Designing a nanobody against a DUF6922 domain-containing protein

Our target is a DUF6922 domain-containing protein from Chloroflexota: MAARNRSSHTSIPLAPNGLPASSDWLFPEYDFEKMTPKKHYSTIIERILERGRWDEINWLFDHYGEKQVKQWVRQHGFQGLSRRSFALWKLVLGIKRYRRPWWAKIDNAWPY

Our starting nanobody, numbered sequentially like the target, is: EVQLVESGGGLVQAGGSLRLSCVASGIDIEDNIMAWYRQPPGNERDWVATILGDLTFYADSVKGRFTVSRDNAKNTLYLQMNSLEPEDTATYYCWDITRNIWGQGTLVTVSS

This is the structural model for those sequences.
């Protein structure tokens, strides 16, 4: 078992609302100061996985944990992430099974 | 010339340990997303572990027993495998996900 070392990635500056201070640009439709990691977890996971900087991604996994983020990708990543981001996060997290809406199962049925 | 070369495989008894190495040449792996996959005899390649910056991710079957790490000075990715079980028998592959480059594999055989 590898020895546990403290990591510098936990040093990202946080805003008073508990989110990375650098992340307000990810949420233009929200009043950022009123957002909280607990209330807005699904949107926060989505936006940081899609467009977050490396240090914001580190915070995301430190805060929510691998299990919750992986489950979010399984349940919502197909619809919530761009094709490229979803492909990347499936590979990074080793995801083989994920939820697809019914219309995505017929995507090759129409030639246009 | 760009290569990933795995080594450290071999025959080991159940309960034993091995450390696999993946030495990169012609590329710098420091900022890349790197992974270990394994292919059991007669089966598809299965995800084992991913390292992404300071973050590490593991398949449930190896969590707590395997540790992925890298040494940027040696341009080398490692997989420390402890408490090995016969079902860990496979050819282990190093994958630079960022550049989409695979190594040739190193065989690990775990005997009971």
């Amino acid at each position: 078992m590898a020895a546990r070392n403290r990591s510098s990635h936990t040093s990202i500056p946080l805003a008073p609302n508990g989110l990375p201070a650098s992340s307000d640009w990810l949420f233009p439709e929200y009043d950022f100061e009123k957002m909280t990691p607990k209330k807005h977890y699904s949107t926060i996971i989505e936006r940081i996985l899609e467009r977050g900087r490396w240090d914001e991604i580190n915070w995301l996994f430190d805060h929510y944990g691998e299990k919750q983020v992986k489950q979010w990708v399984r349940q919502h990543g197909f619809q919530g992430l761009s094709r490229r981001s979803f492909a990347l996060w499936k590979l990074v997290l080793g995801i083989k099974r994920y939820r697809r809406p019914w219309w995505a199962k017929i995507d090759n049925a129409w030639p246009y | 010339e760009v290569q990933l070369v795995e080594s450290g495989g071999g025959l080991v008894q159940a309960g034993g340990s091995l450390r696999l190495s993946c030495v990169a040449s012609g590329i710098d792996i420091e900022d890349n997303i790197m992974a270990w996959y394994r292919q059991p005899p007669g089966n598809e390649r299965d995800w084992v572990a991913t390292i992404l910056g300071d973050l590490t991710f593991y398949a449930d079957s190896v969590k707590g027993r395997f540790t992925v790490s890298r040494d940027n000075a040696k341009n080398t990715l490692y997989l420390q495998m402890n408490s090995l079980e016969p079902e860990d028998t496979a050819t282990y592959y190093c994958w630079d996900i960022t550049r989409n480059i695979w190594g040739q594999g190193t065989l690990v055989t775990v005997s009971s």

Every structure here is a computed model, and every binding outcome is a prediction from such models, not a measurement.

We begin with p.Asn32His/p.Leu52Met, and this variant ranks better than the starting design. In the binder's CDR1, Asn32 has no lasting contact with the target, and histidine only grazes the target's Trp54. In CDR2, Leu52 rests on target residues Trp54, Trp89 and Val92, while methionine keeps both tryptophans and trades Val92 for Ile57. Its longer, flexible chain may fit this hydrophobic surface better, although the two changes arrive together and we cannot divide the credit. We keep both, and this becomes the reference, meaning the best design so far, on which each new variant is built and against which it is judged.

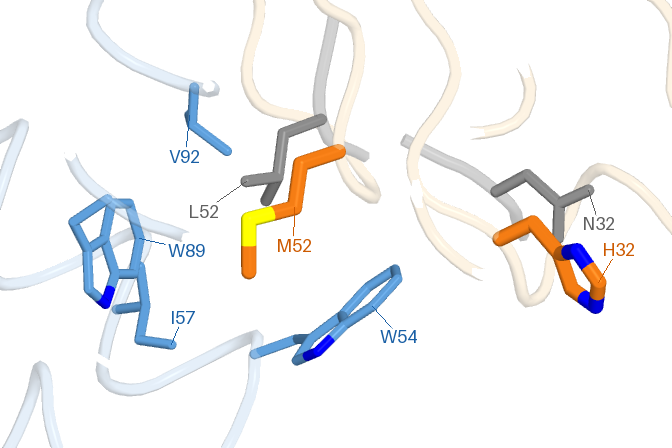
Changes p.Asn32His/p.Leu52Met, with old side chains in gray, new ones in orange, and the target's Trp54, Ile57, Trp89 and Val92 in blue. Each close-up shows one of several predicted models, with close polar atoms joined by dashes; some don't hold up in repeat predictions, and the text doesn't count them.

Next comes p.Asp28Ile, a far better predicted binder than the reference. Position 28 lies in CDR1, and neither aspartate nor isoleucine stays in contact with the target, so the contacts do not explain the gain. Removing a negative charge or altering the loop's preferred shape might matter, but that is conjecture. Since the change is made alone, the credit is its own, and Ile28 goes forward.

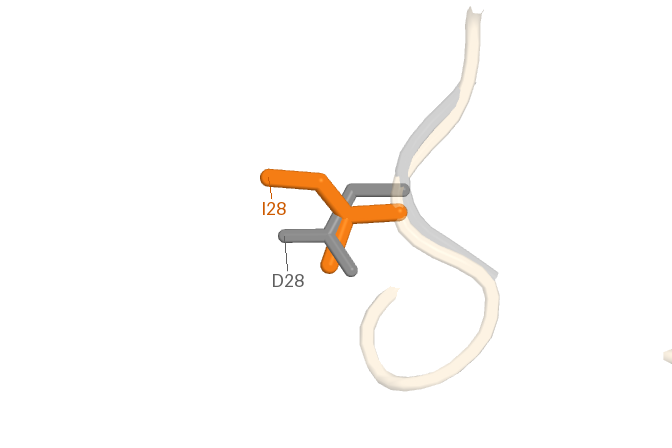
The change p.Asp28Ile, with no target residue near enough to be drawn.

With p.Glu30Lys/p.Thr56Ile, the design outperforms the reference in silico. Binder position 30, in CDR1, flips from negative to positive, yet it only brushes the target's Trp54 either way. In CDR2, Thr56 has a faint contact with the target's Glu66, and isolutamate-facing contact fades with isoleucine. Again the contacts offer no clear reason for the result. Both changes join the reference.

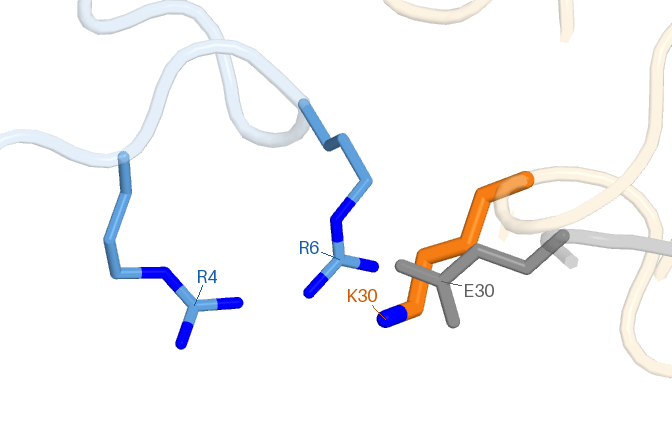
The change p.Glu30Lys, with the target's Arg4 and Arg6.

Now take p.Asp54Leu/p.Leu55Ile, at neighboring positions in CDR2. It ranks far worse. The binder's Asp54 skims the target's Asn58 and its N-terminal stretch around Asn5 to Thr10, and leucine there finds no stable partner. Binder Leu55 lies against the target's Ile57, Asn58 and Phe61, whereas isoleucine loses Phe61. The nanobody also shifts, and its framework Trp47 leaves the target's Leu93 and Gly94 for Val92. Isoleucine branches closer to the backbone than leucine and may be the wrong shape here, though losing the aspartate could also matter. We keep neither change.

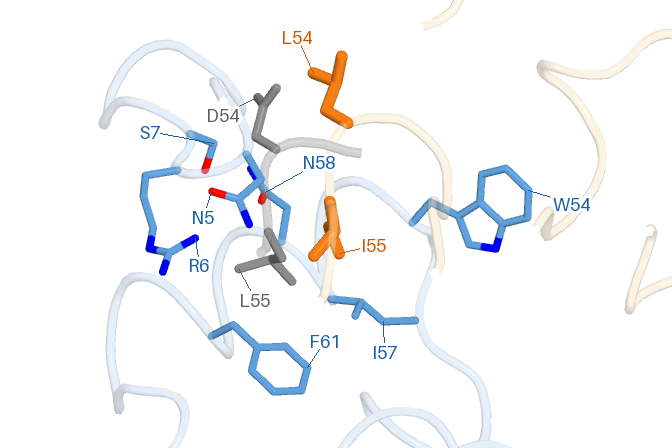
Changes p.Asp54Leu/p.Leu55Ile, with target residues including Asn5, Trp54, Ile57, Asn58 and Phe61.

Staying in CDR2, p.Thr50Pro underperforms by a wide margin in silico. The binder's Thr50 sits against the target's Val92 and makes a hydrogen bond to its backbone. Proline loses that bond and meets the target's Leu88 and Leu91 instead, in a displaced pose where binder Ile33 lets go of target Trp54 and Val92. Proline has neither a hydroxyl nor a backbone NH, and it restricts the chain, so both the missing bond and a local distortion are plausible causes. The reference stands.

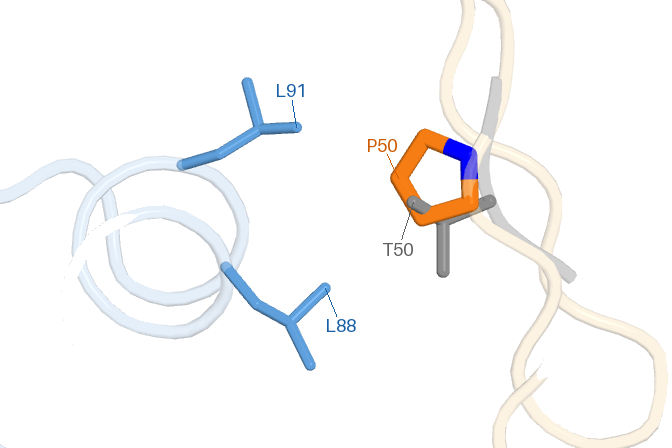
The change p.Thr50Pro, with the old binder laid onto the new pose beside the target's Leu88 and Leu91.

The variant p.Gly53Ser/p.Asp54Trp is a much poorer predicted binder. Serine at CDR2 position 53 hardly reaches the target's Trp54, just like glycine. The binder's new tryptophan settles against target Asn58 but gives up the aspartate's light contacts with the N-terminal stretch. Binder Met52 even adds a contact with target Val92. Perhaps this part of the loop tolerates extra bulk badly, but we cannot say which change is responsible, and both are dropped.

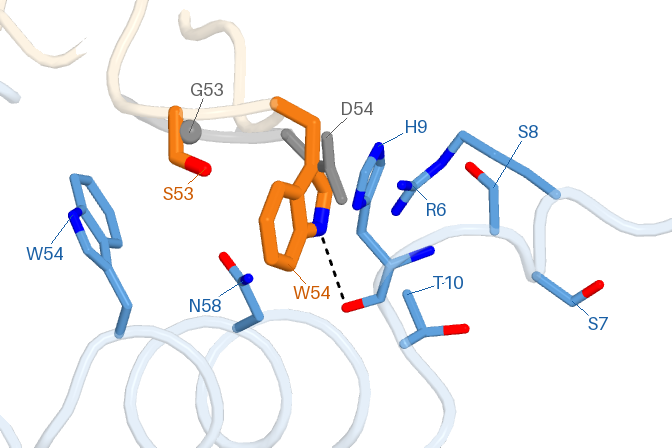
Changes p.Gly53Ser/p.Asp54Trp, with the target's Arg6 through Thr10, Trp54 and Asn58.

We turn to p.Thr50Ser/p.Arg99Asp, which ranks better. Serine, like threonine, carries a hydroxyl, and it preserves both the packing and the backbone hydrogen bond with the target's Val92. In CDR3, Arg99 has no regular partner, whereas aspartate forms a salt bridge with the target's Arg4. Nearby, binder Ile97 regains a contact with target Leu91 that the starting design has. Offering a negative charge to an arginine is an appealing explanation, although this variant does not isolate it. Both changes are carried forward.

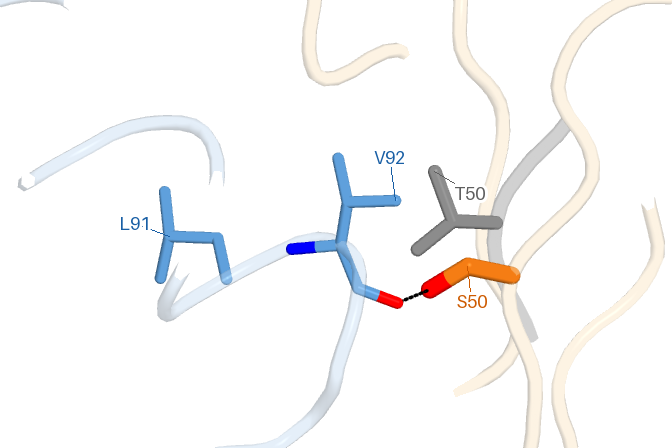
The change p.Thr50Ser, with the target's Leu91 and Val92.

On that background, p.Gly53Asp ranks far worse. Where the binder's glycine only grazes target Trp54, aspartate presses against Trp54 and Asn58 and makes a hydrogen bond to Asn58. From the contacts alone you would expect a gain, so they do not explain this result. Glycine can adopt backbone angles that are costly for other residues, and CDR2 may need that freedom. Gly53 stays.

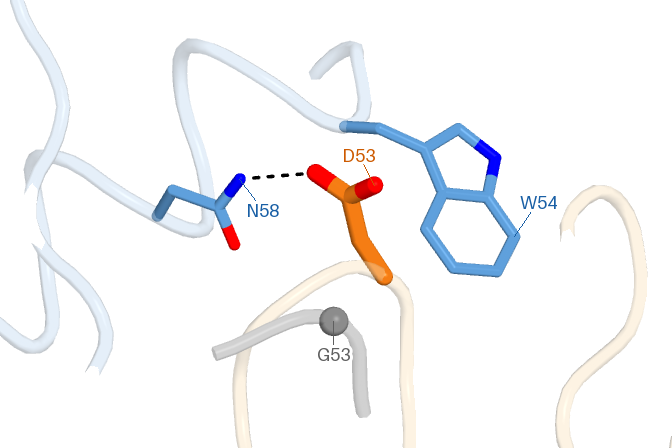
The change p.Gly53Asp, with the target's Trp54 and Asn58.

The pair p.Gly53Phe/p.Ile97Leu gives a poorer predicted binder. Phenylalanine lies against the target's Trp54, and in CDR3 leucine meets target Leu91 just as isoleucine does. The losses are elsewhere: binder Ile33 parts from target Trp54 and Leu88, and binder Leu55 from target Ile57. A salt bridge appears between binder Lys63 and target Glu66 without rescuing the design. The new ring may displace its neighbors from the surface, though the CDR3 change could contribute. Neither is retained.

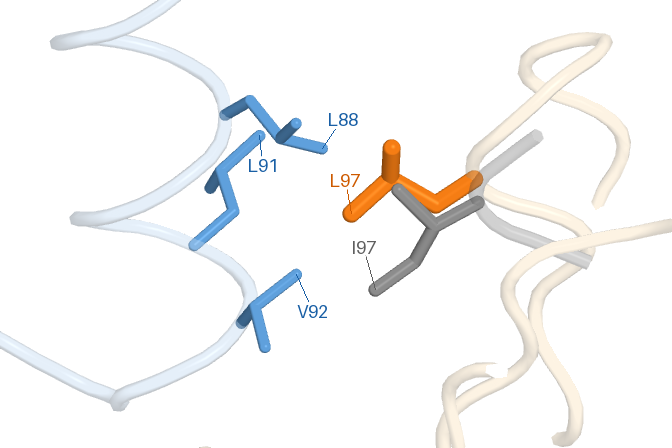
The change p.Ile97Leu, with the target's Leu88, Leu91 and Val92.

Then p.Ser50Thr/p.Met52Leu restores two starting residues in CDR2, and it underperforms in silico. Position 50 interacts with target Val92 in the same way with either side chain. The binder's Met52, however, reaches the target's Met1, Trp54, Ile57 and Trp89 in the current reference, and leucine holds only the tryptophans. That fits the idea that methionine's reach is useful, although once again it is not changed alone. We stay with Ser50 and Met52.

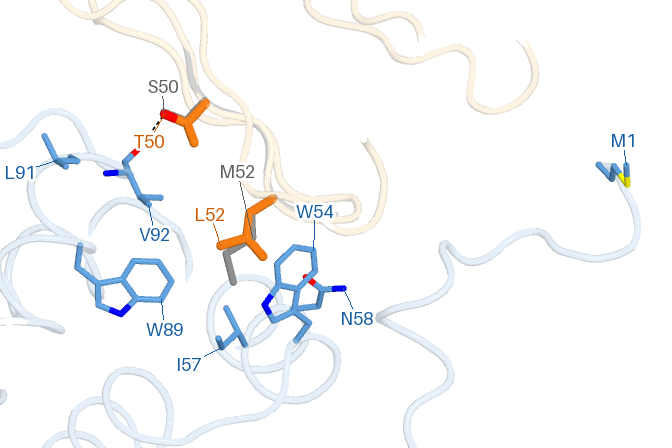
Changes p.Ser50Thr/p.Met52Leu, with target residues including Met1, Trp54, Ile57, Trp89 and Val92.

Consider p.Asp31Ser/p.Leu55Val, a far poorer predicted binder. In CDR1, Asp31 lies against the target's Asn5, with a hydrogen bond between their backbones, and serine exchanges this for a glancing contact with target Trp54. Valine at binder position 55 keeps target Asn58 but loses Ile57 and Phe61, plausibly because it is too short. The pose moves as well, separating binder Ile33 from target Val92 and binder Ile97 from target Leu91. Either change could be costly, and the reference is unchanged.

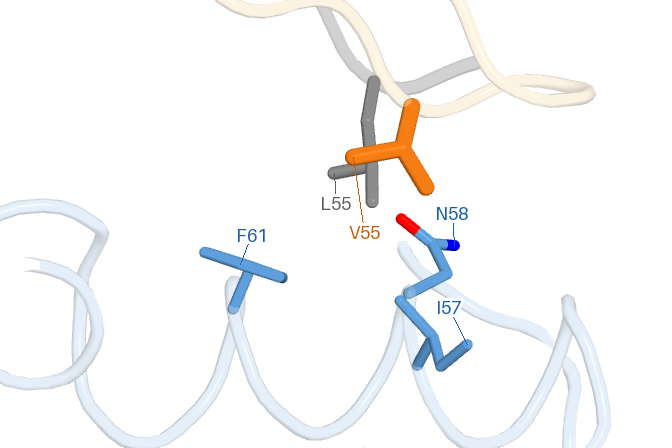
The change p.Leu55Val, with the target's Ile57, Asn58 and Phe61.

The change p.Gly53Ala adds a methyl group, and the design ranks far worse. Alanine makes firmer contact with the target's Trp54, while binder Ile33 loses target Val92. Alanine is small and uncharged, and it is the only change here, which strengthens the inference that this position depends on glycine's flexibility or its lack of a side chain. We keep the glycine.

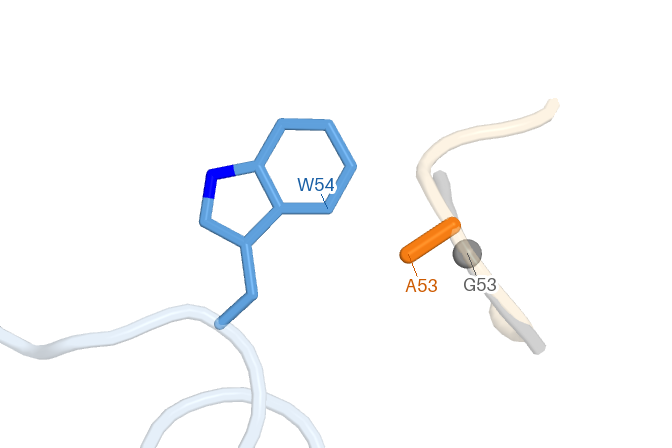
The change p.Gly53Ala, with the target's Trp54.

With p.His32Arg/p.Gly53Pro, the nanobody underperforms heavily in silico. In the reference, the binder's His32 now makes a hydrogen bond to the target's Arg4. Arginine in its place has no persistent contact, possibly because like charges repel. Proline leans on target Trp54, the nanobody repositions, and binder Ile33 again loses target Val92. New contacts, including a hydrogen bond from binder Asp54 to target Asn58, do not compensate. Replacing Gly53 might account for the outcome by itself, so the cost of arginine is uncertain. Both changes are discarded.

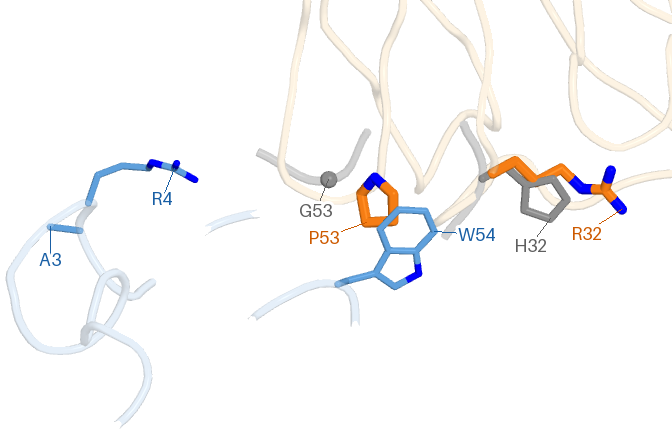
Changes p.His32Arg/p.Gly53Pro, with the target's Ala3, Arg4 and Trp54.

Next, p.Ile33Phe/p.Phe57Leu ranks much worse than the reference. In CDR1, phenylalanine keeps isoleucine's contacts with target Trp54, Leu88 and Val92, and swaps Ala3 for Trp89. In CDR2, Phe57 spans the target's Phe61, Glu66, Val92 and Leu93, whereas leucine reaches only Phe61 and Glu66. Binder Leu55 also loses target Ile57 and Asn58, even as framework residues Tyr37 and Trp47 gain hydrogen bonds to the target backbone. Moving aromatic bulk from one loop to the other seems to upset the hydrophobic fit, and we take neither change.

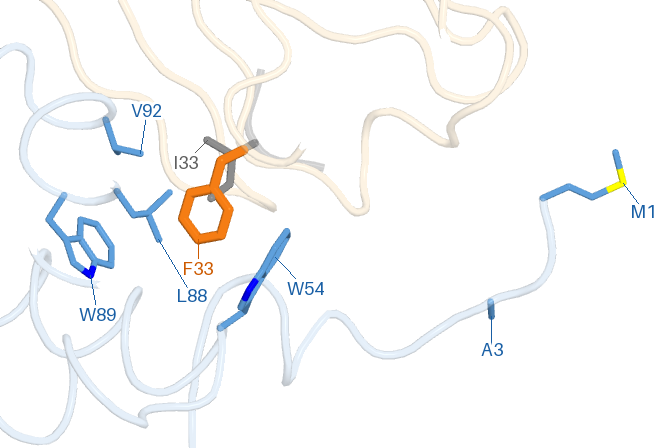
The change p.Ile33Phe, with the target's Met1, Ala3, Trp54, Leu88, Trp89 and Val92.

The combination p.His32Lys/p.Leu55Phe is a much poorer predicted binder. Lysine at binder position 32, like arginine, loses the hydrogen bond to target Arg4. Phenylalanine at binder position 55 meets the same target residues as leucine, Ile57, Asn58 and Phe61, but the nanobody sits differently. The larger ring may force that adjustment, the positive charge may be unwelcome near Arg4, or both. The reference remains in place.

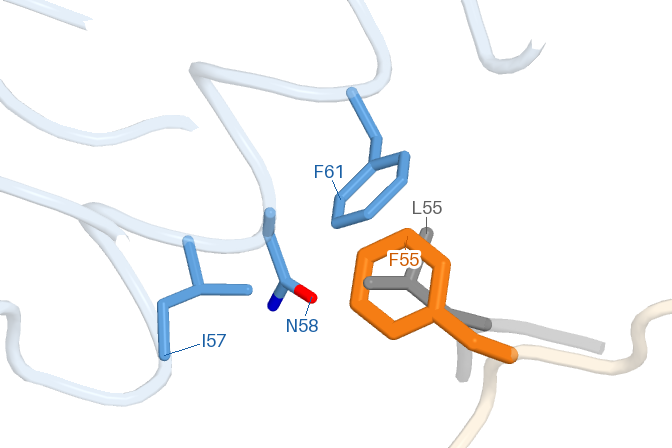
The change p.Leu55Phe, with the target's Ile57, Asn58 and Phe61.

Now take p.Leu55Lys/p.Thr98Asp, which greatly underperforms in silico. The binder's new lysine keeps target Asn58 and Phe61 and forms a salt bridge with Asp62, but it loses Ile57. In CDR3, Thr98 nestles against the target's Ala3 and Arg4 and makes a hydrogen bond to the backbone of Ala3. Aspartate keeps none of this, despite the nearby arginine, and the pose changes. The new charge pair apparently cannot repay the lost packing and hydrogen bond, and neither change is kept.

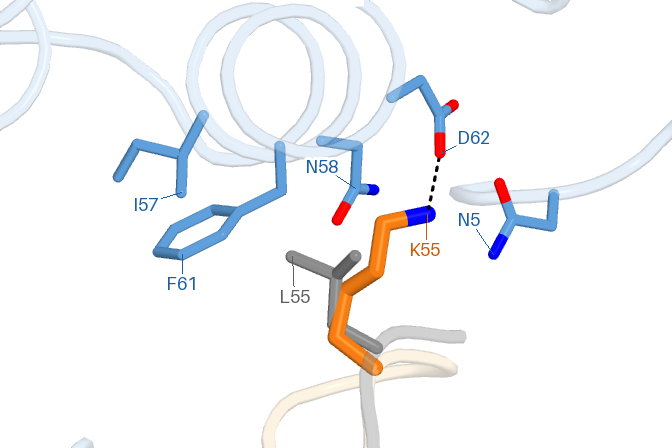
The change p.Leu55Lys, with the target's Asn5, Ile57, Asn58, Phe61 and Asp62.

The best design overall is therefore the seventh variant, which carries p.Asp28Ile/p.Glu30Lys/p.Asn32His/p.Thr50Ser/p.Leu52Met/p.Thr56Ile/p.Arg99Asp. It ranks far better than the start, and its interface is predicted with confidence.

Its sequence is: EVQLVESGGGLVQAGGSLRLSCVASGIIIKDHIMAWYRQPPGNERDWVASIMGDLIFYADSVKGRFTVSRDNAKNTLYLQMNSLEPEDTATYYCWDITDNIWGQGTLVTVSS

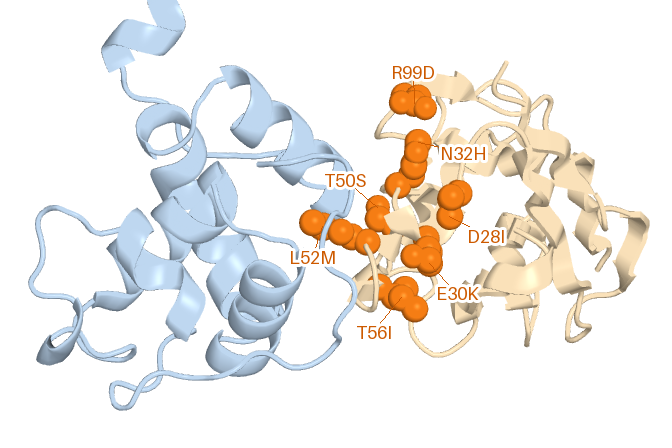
The whole final complex, with the target in pale blue, the binder in pale orange, and side chains that differ from the start as orange spheres.

So what does this target want from a binder? The predictions favor closely fitted hydrophobic side chains over the target helices that carry Trp54 to Phe61 and Leu88 to Leu93. On the binder, these are a branched Ile33, a flexible Met52, a leucine at 55 and an aromatic Phe57, supported by Trp47, Trp95 and Ile97. A small hydroxyl-bearing residue at binder position 50 keeps the hydrogen bond to the backbone of target Val92.

Around that core, the models favor polar partners for the target's N-terminal Ala3, Arg4 and Asn5, supplied by binder Asp31, His32, Thr98 and Asp99, while framework Asp46 pairs with target Lys96. They also strongly prefer isoleucine to aspartate at binder position 28, for reasons the contacts do not reveal.

The clearest things to avoid in the binder are replacing Gly53 and putting proline at 50. The predictions also disfavor variants that replace Leu55 or Asp54, put lysine or arginine at 32, or move the aromatic ring from 57 to 33, although that evidence comes from paired changes. Above all, they favor preserving the fit of CDR2, even over a new hydrogen bond or salt bridge.